Burying adjacent carboxylates costs a binder something, because the water stripped from them has to be replaced by other partners. This site, on a bacterial DUF4383 domain-containing protein, posed that problem with a pair of aspartates in a loop, surrounded by nonpolar side chains and small polar ones. The binder was an antibody Fv, with heavy (HC) and light (LC) chains each numbered sequentially. All structures and binding changes here were computed predictions, and none was measured.

Target sequence: MLRRLGYFYGGAFITGGVLGFVPGVTVDDMFLGIFMVNPLHSAMHAASGVIFLLASTLGAGAARLWFQIFGAVYAALAAMGFWVGNGMILNCITNNWNDSWGHAGLALSMLVIGFATAKPAALARA

Starting design: VH: EVQLVESGGGLVQPGGSLRLSCAASGFDIDDYYIHWVRQAPGKGLEWVARIHAKYGSIRYADSVKGRFTISADTSKNTAYLQMNSLRAEDTAVYYCSRQSVEEGYGMDVWGQGTLVTVSS VL: DIQMTQSPSSLSASVGDRVTITCRASQDILDLLAWYQQKPGKAPKLLIYSADTLQSGVPSRFSGSRSGTDFTLTISSLQPEDFATYYCQQDLLDAKTFGQGTKVEIK

The predicted pose of the binder on its target:
């Protein structure tokens, strides 16, 4: 299950990131008419997707780790996004209120997958 | 009342520089794209540049890239077009206009234009 | 860049005539096209956005339509104040290219 979810999130992140560069899907920096994006924002989604794919090919343990890592990273992006509102996170990543909610939802889902499915035996030996 | 007013046009020699201003009233310029569009005497409209100050989005036409710089000062609610290395073909009336970030909206407010003449 | 080709370049018509101006995009631009009216010595005025949506305050005799990459501005009954040059403009790409314009003269 965990590797399949990793492939699914990988594909979804890559697709969303790539579509952020496609005229018509993104018009005047507005992705799907809902999310403000810029090249760095879209590239970060694509890079996240590549990492999910690679982690999933390495195994369920790697996939779990990266669900945990990206869950934390996107939670931080959501928190900074809610603080900034409509504007730029760290002066480099575009954000609107819809982006912040989207990042929060993604973060929650990835944290649930990464921790609710964690295998205690691998972590407990330490 | 929603309004844009351009200023700073005039006569300048080739190779010279000029800065145009686009002062906005009735709305906050960092909530919209602000465009510069020019029209040479007797010719059609040519898009020049755009800025969205809040999102840091800037684009230029190929004909002015490297020579013109668009900027905004949100504290003065004013956009600027710094024009360097001016050429005779830059002679035009320069308009500023605004456009909503929402998909499909046009440039709904325009200034009256300011004339730039580049001549020896 | 997307090229916008308008036709005709100019036309003469009488008050009350139905006038049709066309604009062809060099590639698919969805419905992302605007029409502007410009009178001599004046700034352009937005008439229609999203191919067929009338801007607030624009008379209902103006209408827009789309068929693929072909867009049409129609004035159902030409009025003396409609003497102007009309421009289409693609709104898909960041570089907001304009058509070359269509001058409407009243006989």
């Amino acid at each position: 299950m965990l590797r399949r979810l990793g492939y699914f999130y990988g594909g979804a992140f890559i697709t969303g990131g790539v579509l952020g560069f496609v005229p018509g899907v993104t018009v005047d920096d507005m992705f799907l008419g809902i999310f403000m994006v810029n090249p760095l924002h879209s590239a970060m989604h694509a890079a996240s997707g590549v990492i999910f794919l690679l982690a999933s090919t390495l195994g369920a343990g790697a996939a779990r780790l990266w669900f945990q890592i990206f869950g934390a990273v996107y939670a931080a992006l959501a928190a900074m996004g809610f603080w900034v509102g409509n504007g730029m996170i760290l002066n480099c990543i575009t954000n609107n209120w819809n982006d912040s909610w989207g990042h929060a939802g993604l973060a929650l889902s990835m944290l649930v997958i990464g921790f609710a499915t964690a295998k205690p035996a691998a972590l407990a030996r330490a | 009342e929603v309004q844009l007013v351009e200023s700073g046009g005039g006569l300048v020699q080739p190779g010279g520089s000029l800065r145009l201003s686009c002062a906005a009233s009735g709305f906050d310029i960092d909530d919209y794209y602000i465009h510069w569009v020019r029209q040479a005497p007797g010719k059609g409209l040519e898009w020049v540049a755009r800025i969205h100050a809040k999102y840091g989005s800037i684009r230029y036409a190929d004909s002015v890239k490297g020579r013109f710089t668009i900027s905004a000062d949100t504290s003065k609610n004013t956009a600027y077009l710094q024009m360097n290395s001016l050429r005779a073909e830059d002679t035009a009336v320069y308009y500023c206009s605004r456009q909503s970030v929402e998909e499909g909206y046009g440039m709904d407010v325009w200034g009256q234009g300011t004339l730039v003449t580049v001549s020896s | 860049d997307i090229q916008m080709t308008q036709s005709p370049s100019s036309l003469s018509a009488s008050v009350g005539d139905r006038v049709t101006i066309t604009c062809r995009a060099s590639q698919d631009i969805l419905d992302l096209l605007a029409w502007y009216q410009q009178k001599p010595g004046k700034a352009p005025k937005l008439l229609i956005y999203s191919a067929d949506t009338l801007q607030s305050g624009v008379p209902s005799r103006f209408s827009g339509s789309r068929s693929g990459t072909d867009f049409t501005l129609t004035i159902s009954s030409l009025q003396p104040e409609d003497f102007a040059t009309y421009y289409c403009q693609q709104d898909l790409l960041d570089a907001k290219t304009f058509g070359q314009g269509t001058k409407v003269e009243i006989k």

The target's aspartates were D28 and D29, with P23, G24, V27, M30 and M36 in the loops around them and a further patch formed by N86, G87, M88 and T94. Each trial was built on the best design so far, the incumbent, and compared with it.

## Trial 1: LC K96→H

LC K96 formed a salt bridge with target D28. Where K96→H was made, predicted affinity fell steeply, and no reliable pose emerged. Histidine is shorter than lysine and mostly uncharged at neutral pH, so it probably could not replace the bridge. The starting design stayed.

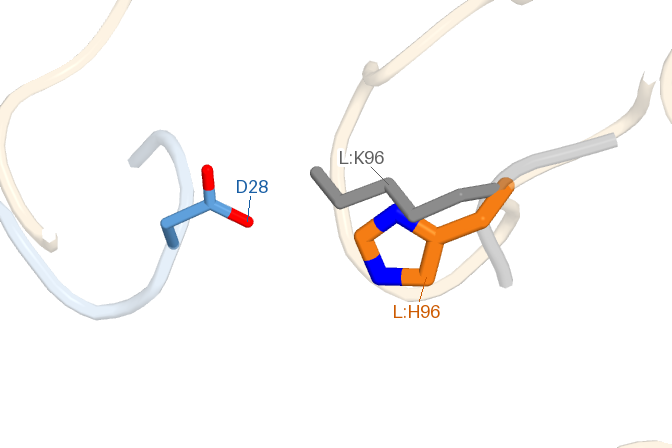
LC K96→H overlaid on the incumbent's pose beside target D28, with the old side chain gray, the new one orange and target residues blue. Each close-up shows one of several predicted models, with close polar atoms joined by dashes; the text follows the consensus of the predictions, so the two can differ.

## Trial 2: LC L93→I

LC L93 rested against target P23. Modelled binding with L93→I held about level. Isoleucine made the same contact, which suggested that the proline ring accepted either branching pattern in a nonpolar neighbor of this size. The incumbent kept its leucine.

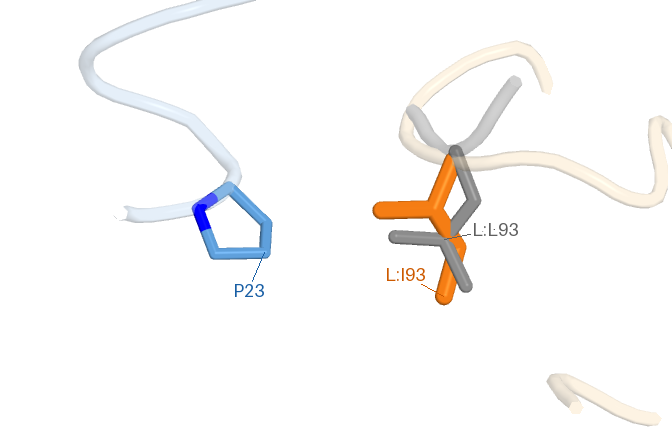
LC L93→I next to target P23.

## Trial 3: HC R50→S

HC R50 made salt bridges to both target D28 and D29. R50→S was expected to weaken the complex severely, and the variant could not be placed with confidence. Serine has neither the charge nor the reach of a guanidinium group, so the acidic pair probably lost a shared partner. The mutation was dropped.

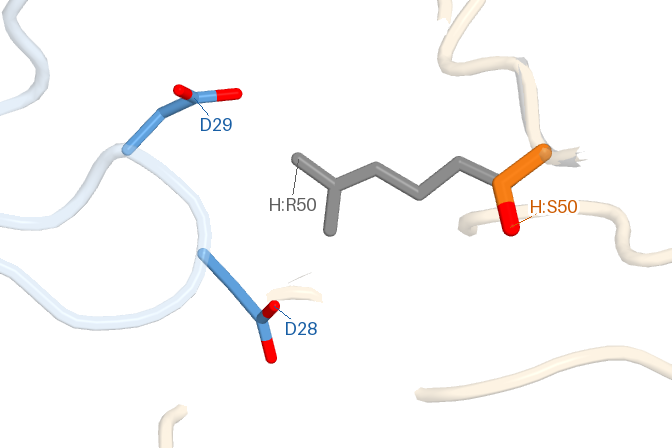
HC R50→S superimposed on the incumbent's pose, with target D28 and D29.

## Trial 4: HC G56→Q

HC G56, in CDR-H2, only grazed target M88. Where G56→Q was made, predicted affinity climbed. Glutamine packed against M88 and hydrogen-bonded to target N91. Its methylenes suit a methionine and its amide suits an asparagine, so it likely made use of surface that glycine could not reach. This variant became the incumbent.

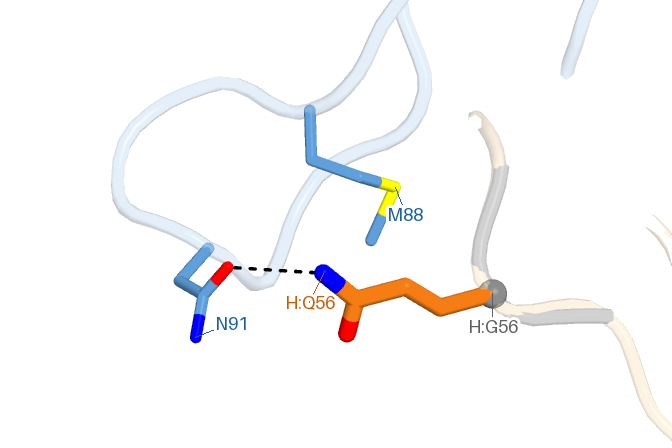
HC G56→Q with target M88 and N91.

## Trial 5: HC Y55→V

HC Y55 lay across target M36, N86, G87 and T94. Computed binding with Y55→V worsened. Valine still touched M36, G87 and T94 and picked up M88, while HC H52 now met M36. However, the N86 contact disappeared, along with the hydrogen bond from HC Q56 to N91. A small branched side chain probably covered this patch less well than a broad ring. Tyrosine stayed.

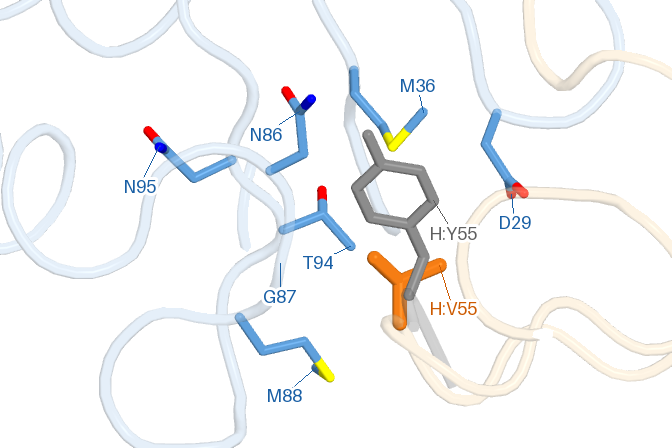
HC Y55→V among target M36, N86, G87, M88 and T94.

## Trial 6: HC Y33→L/Y55→R, LC D91→G/L92→R

HC Y33 packed against target D28 and hydrogen-bonded to D29, and HC Y55 covered the M36 patch. LC D91 sat near the like charge of D28, and LC L92 touched P23. Together, the mutations were expected to weaken the complex greatly, and they left no dependable pose. Losing the Y33 hydroxyl or the Y55 ring could each have mattered, but the trial could not separate the causes. None was retained.

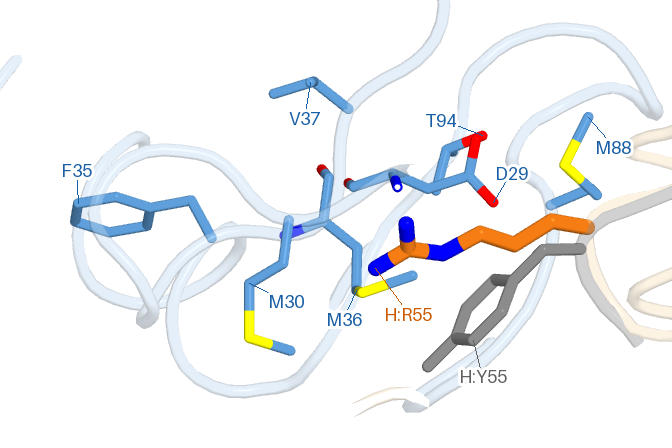
HC Y55→R laid onto the incumbent's pose near target D29, M36, M88 and T94.

## Trial 7: LC L92→Y

LC L92 leaned on target P23. Where L92→Y was made, modelled affinity slipped. Yet tyrosine kept that packing, extended it to G24 and hydrogen-bonded to the P23 backbone. These contacts did not explain the loss, a reminder that touching more of the target need not help. The incumbent was unchanged.

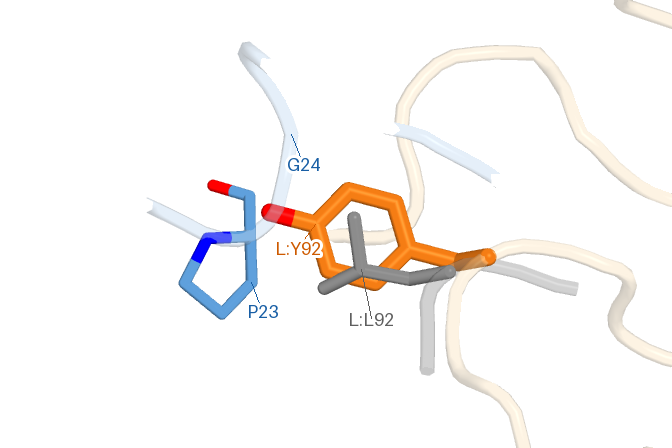
LC L92→Y beside target P23 and G24.

## Trial 8: HC Y55→S, LC L30→A/L32→D/L93→M

Besides the HC Y55 ring, this trial replaced the leucines LC L30, L32 and L93, which touched target G24, V27 and P23 respectively. Predicted binding with the set worsened sharply, with no trustworthy pose to inspect. It removed nonpolar surface from both chains and put a carboxylate where leucine had met a valine, close to an already acidic stretch. Either could have been costly, though no mutation was isolated. The set was discarded.

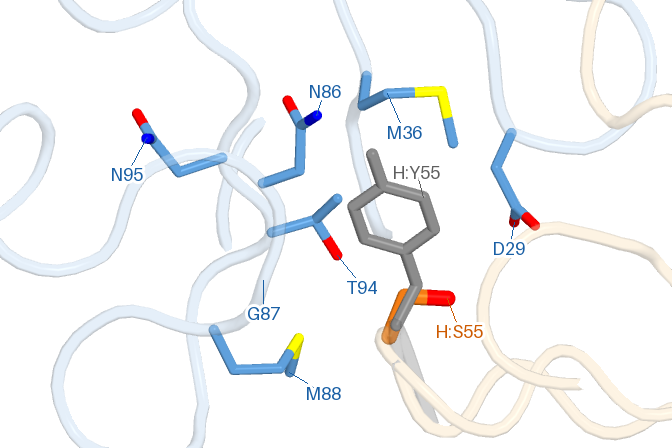
HC Y55→S overlaid on the incumbent's pose, with target M36, N86, G87 and T94.

## Trial 9: HC S57→K

HC S57 hydrogen-bonded to target D29. S57→K was expected to weaken the complex drastically, and its pose was uncertain. Lysine can look attractive beside an aspartate, but D29 was already paired with HC R50 and R59. A long cation may have crowded those arginines while giving up serine's short-range bond. Serine remained.

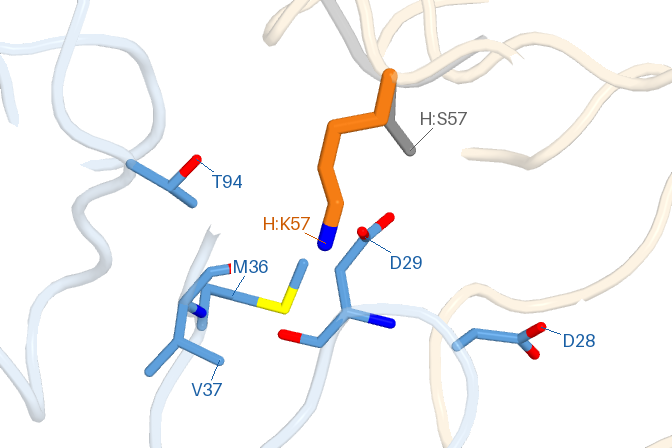
HC S57→K superimposed on the incumbent's pose near target D28, D29, M36 and T94.

## Trial 10: HC Y55→F

This trial returned to HC Y55 and its contacts with target M36, N86, G87 and T94. Where Y55→F was made, predicted affinity was essentially preserved. Phenylalanine touched the same residues. Taken with the valine result, that suggested the ring did the work and the hydroxyl was dispensable. The incumbent kept tyrosine.

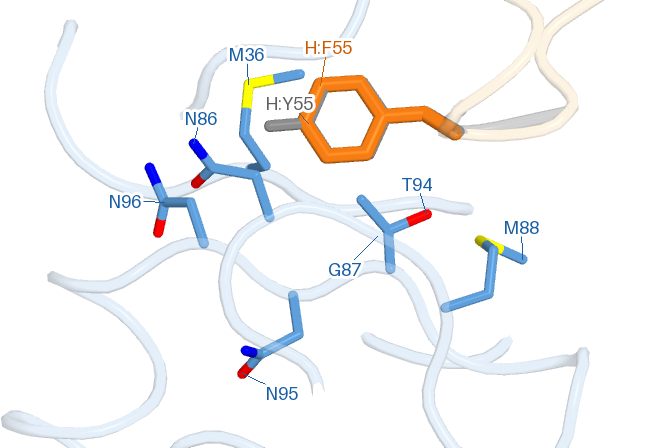
HC Y55→F against target M36, N86, G87 and T94.

## Trial 11: HC E102→Y

HC E102, in CDR-H3, had no consistent contact with the target. Computed binding with E102→Y improved. The new ring packed against target M30, and methionine's polarizable sulfur is a good partner for aromatics. Removing a negative charge from a binder facing an acidic loop may also have helped. This variant took over as the incumbent.

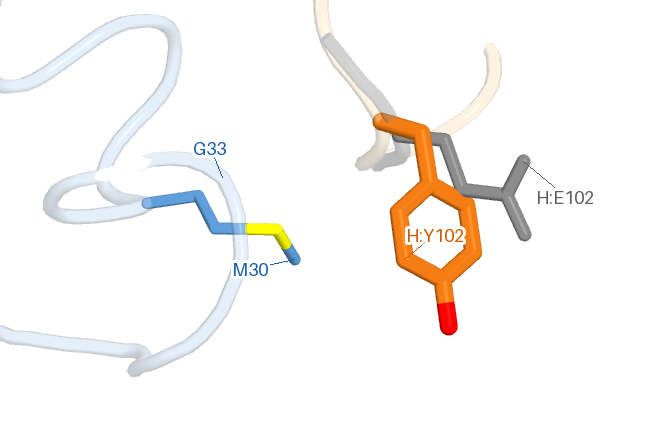
HC E102→Y with target M30 and G33.

## Trial 12: HC K54→R

HC K54 lay against target N86 and G87. K54→R was expected to leave the complex about as stable as before. Arginine packed on the same residues, so one long, basic side chain apparently served as well as the other. The mutation was not adopted here.

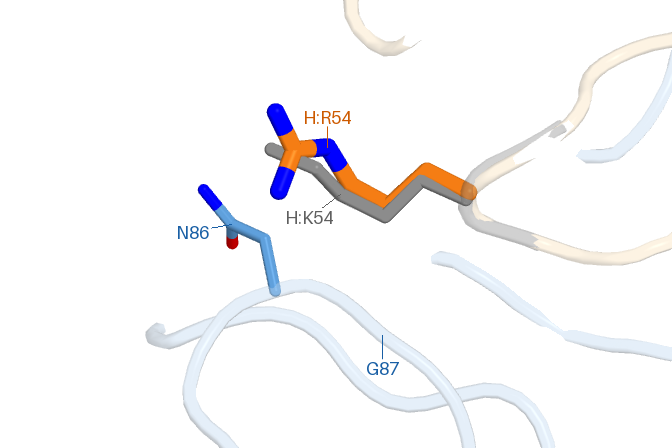
HC K54→R alongside target N86 and G87.

## Trial 13: HC K54→R/Y105→P, LC D91→H/L92→Y

HC K54 touched target N86 and G87, while HC Y105 had no lasting target contact. LC D91 was close to the negative charge of D28, and LC L92 packed on P23. Where these mutations were combined, predicted affinity climbed.

HC R54 kept its packing and added a hydrogen bond to the N86 backbone, and HC P105 stayed off the target. LC H91 only brushed V27 and D28, while LC Y92 repeated its trial 7 contacts. Elsewhere, HC Q99 gained a hydrogen bond to D28 and HC Y102 one to N96, as HC V101 left M30 and HC E103 left V27.

Alone, K54→R had been neutral, and L92→Y had been unfavorable on an earlier incumbent. Relief of charge repulsion by D91→H, or a reshaping of CDR-H3 by proline, was therefore plausible, but neither was tested separately. All four mutations entered the new incumbent.

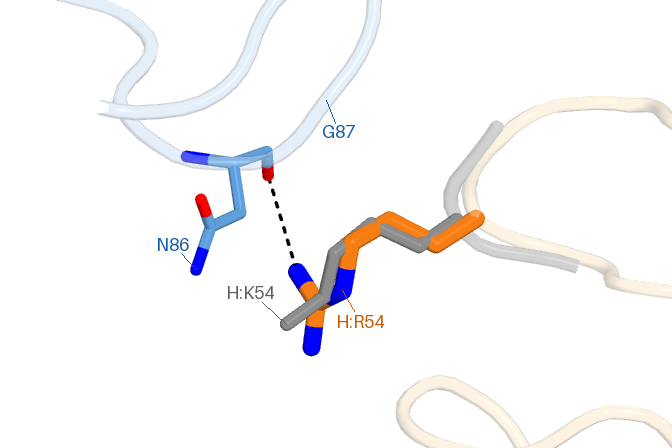
HC K54→R, one of this trial's mutations, with target N86 and G87.

## Trial 14: HC S57→F, LC Y92→S/L93→Q/D94→Q

HC S57 hydrogen-bonded to target D29. LC Y92 engaged P23 and G24, LC L93 packed on P23, and LC D94 sat near the like-charged D28. Modelled binding with these mutations worsened greatly.

HC F57 packed against D29, M36 and T94, and LC Q94 hydrogen-bonded to D29, but the HC R59 salt bridge to D29 was gone. LC S92 and Q93 merely skimmed V27 and D28, abandoning P23. HC Y55 traded N86 for M88 and hydrogen-bonded to the backbone of G87 and N95, while HC Q56 lost M88. The new contacts probably could not repay the lost salt bridge and proline packing, though no single mutation could be blamed. The incumbent stood.

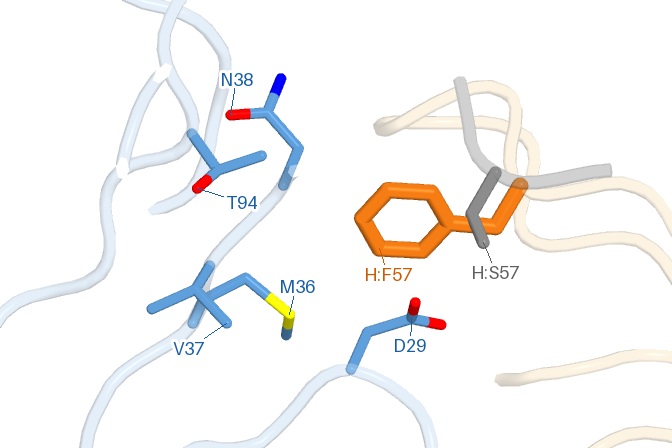
HC S57→F among target D29, M36 and T94.

## What the predictions favored

The best design came from trial 13 and carried HC K54→R/G56→Q/E102→Y/Y105→P and LC D91→H/L92→Y. It was predicted to bind far better than the start, with a confidently modelled interface.

Final design: VH: EVQLVESGGGLVQPGGSLRLSCAASGFDIDDYYIHWVRQAPGKGLEWVARIHARYQSIRYADSVKGRFTISADTSKNTAYLQMNSLRAEDTAVYYCSRQSVYEGPGMDVWGQGTLVTVSS VL: DIQMTQSPSSLSASVGDRVTITCRASQDILDLLAWYQQKPGKAPKLLIYSADTLQSGVPSRFSGSRSGTDFTLTISSLQPEDFATYYCQQHYLDAKTFGQGTKVEIK

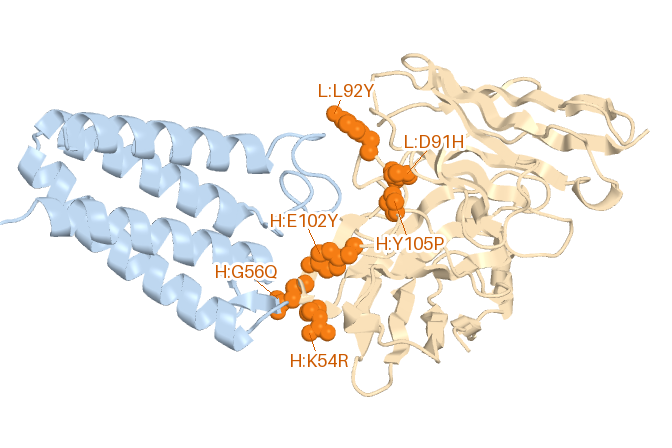
The whole final complex, with the target pale blue, the binder pale orange and the side chains that differ from the start as orange spheres.

Above all, the predictions favored long cations for target D28 and D29. HC R50 and LC K96 were both costly to replace, and HC R59 added a further bridge. Neutral hydrogen-bonding groups at HC Y33, S57 and Q99 completed the network.

Around that center, they favored an aromatic ring at HC 55 for the M36 patch, glutamine at HC 56 against M88, and tyrosine at HC 102 against M30. HC 54 accepted lysine or arginine. On the light chain, nonpolar side chains met V27 and P23, with leucine at LC 32 and either leucine or isoleucine at LC 93. Tyrosine at LC 92 was supported only in combination.

The changes to avoid were removing the cations that paired with the aspartates, shrinking the ring at HC 55 and, probably, adding bulk at HC 57, even when it brought a complementary charge.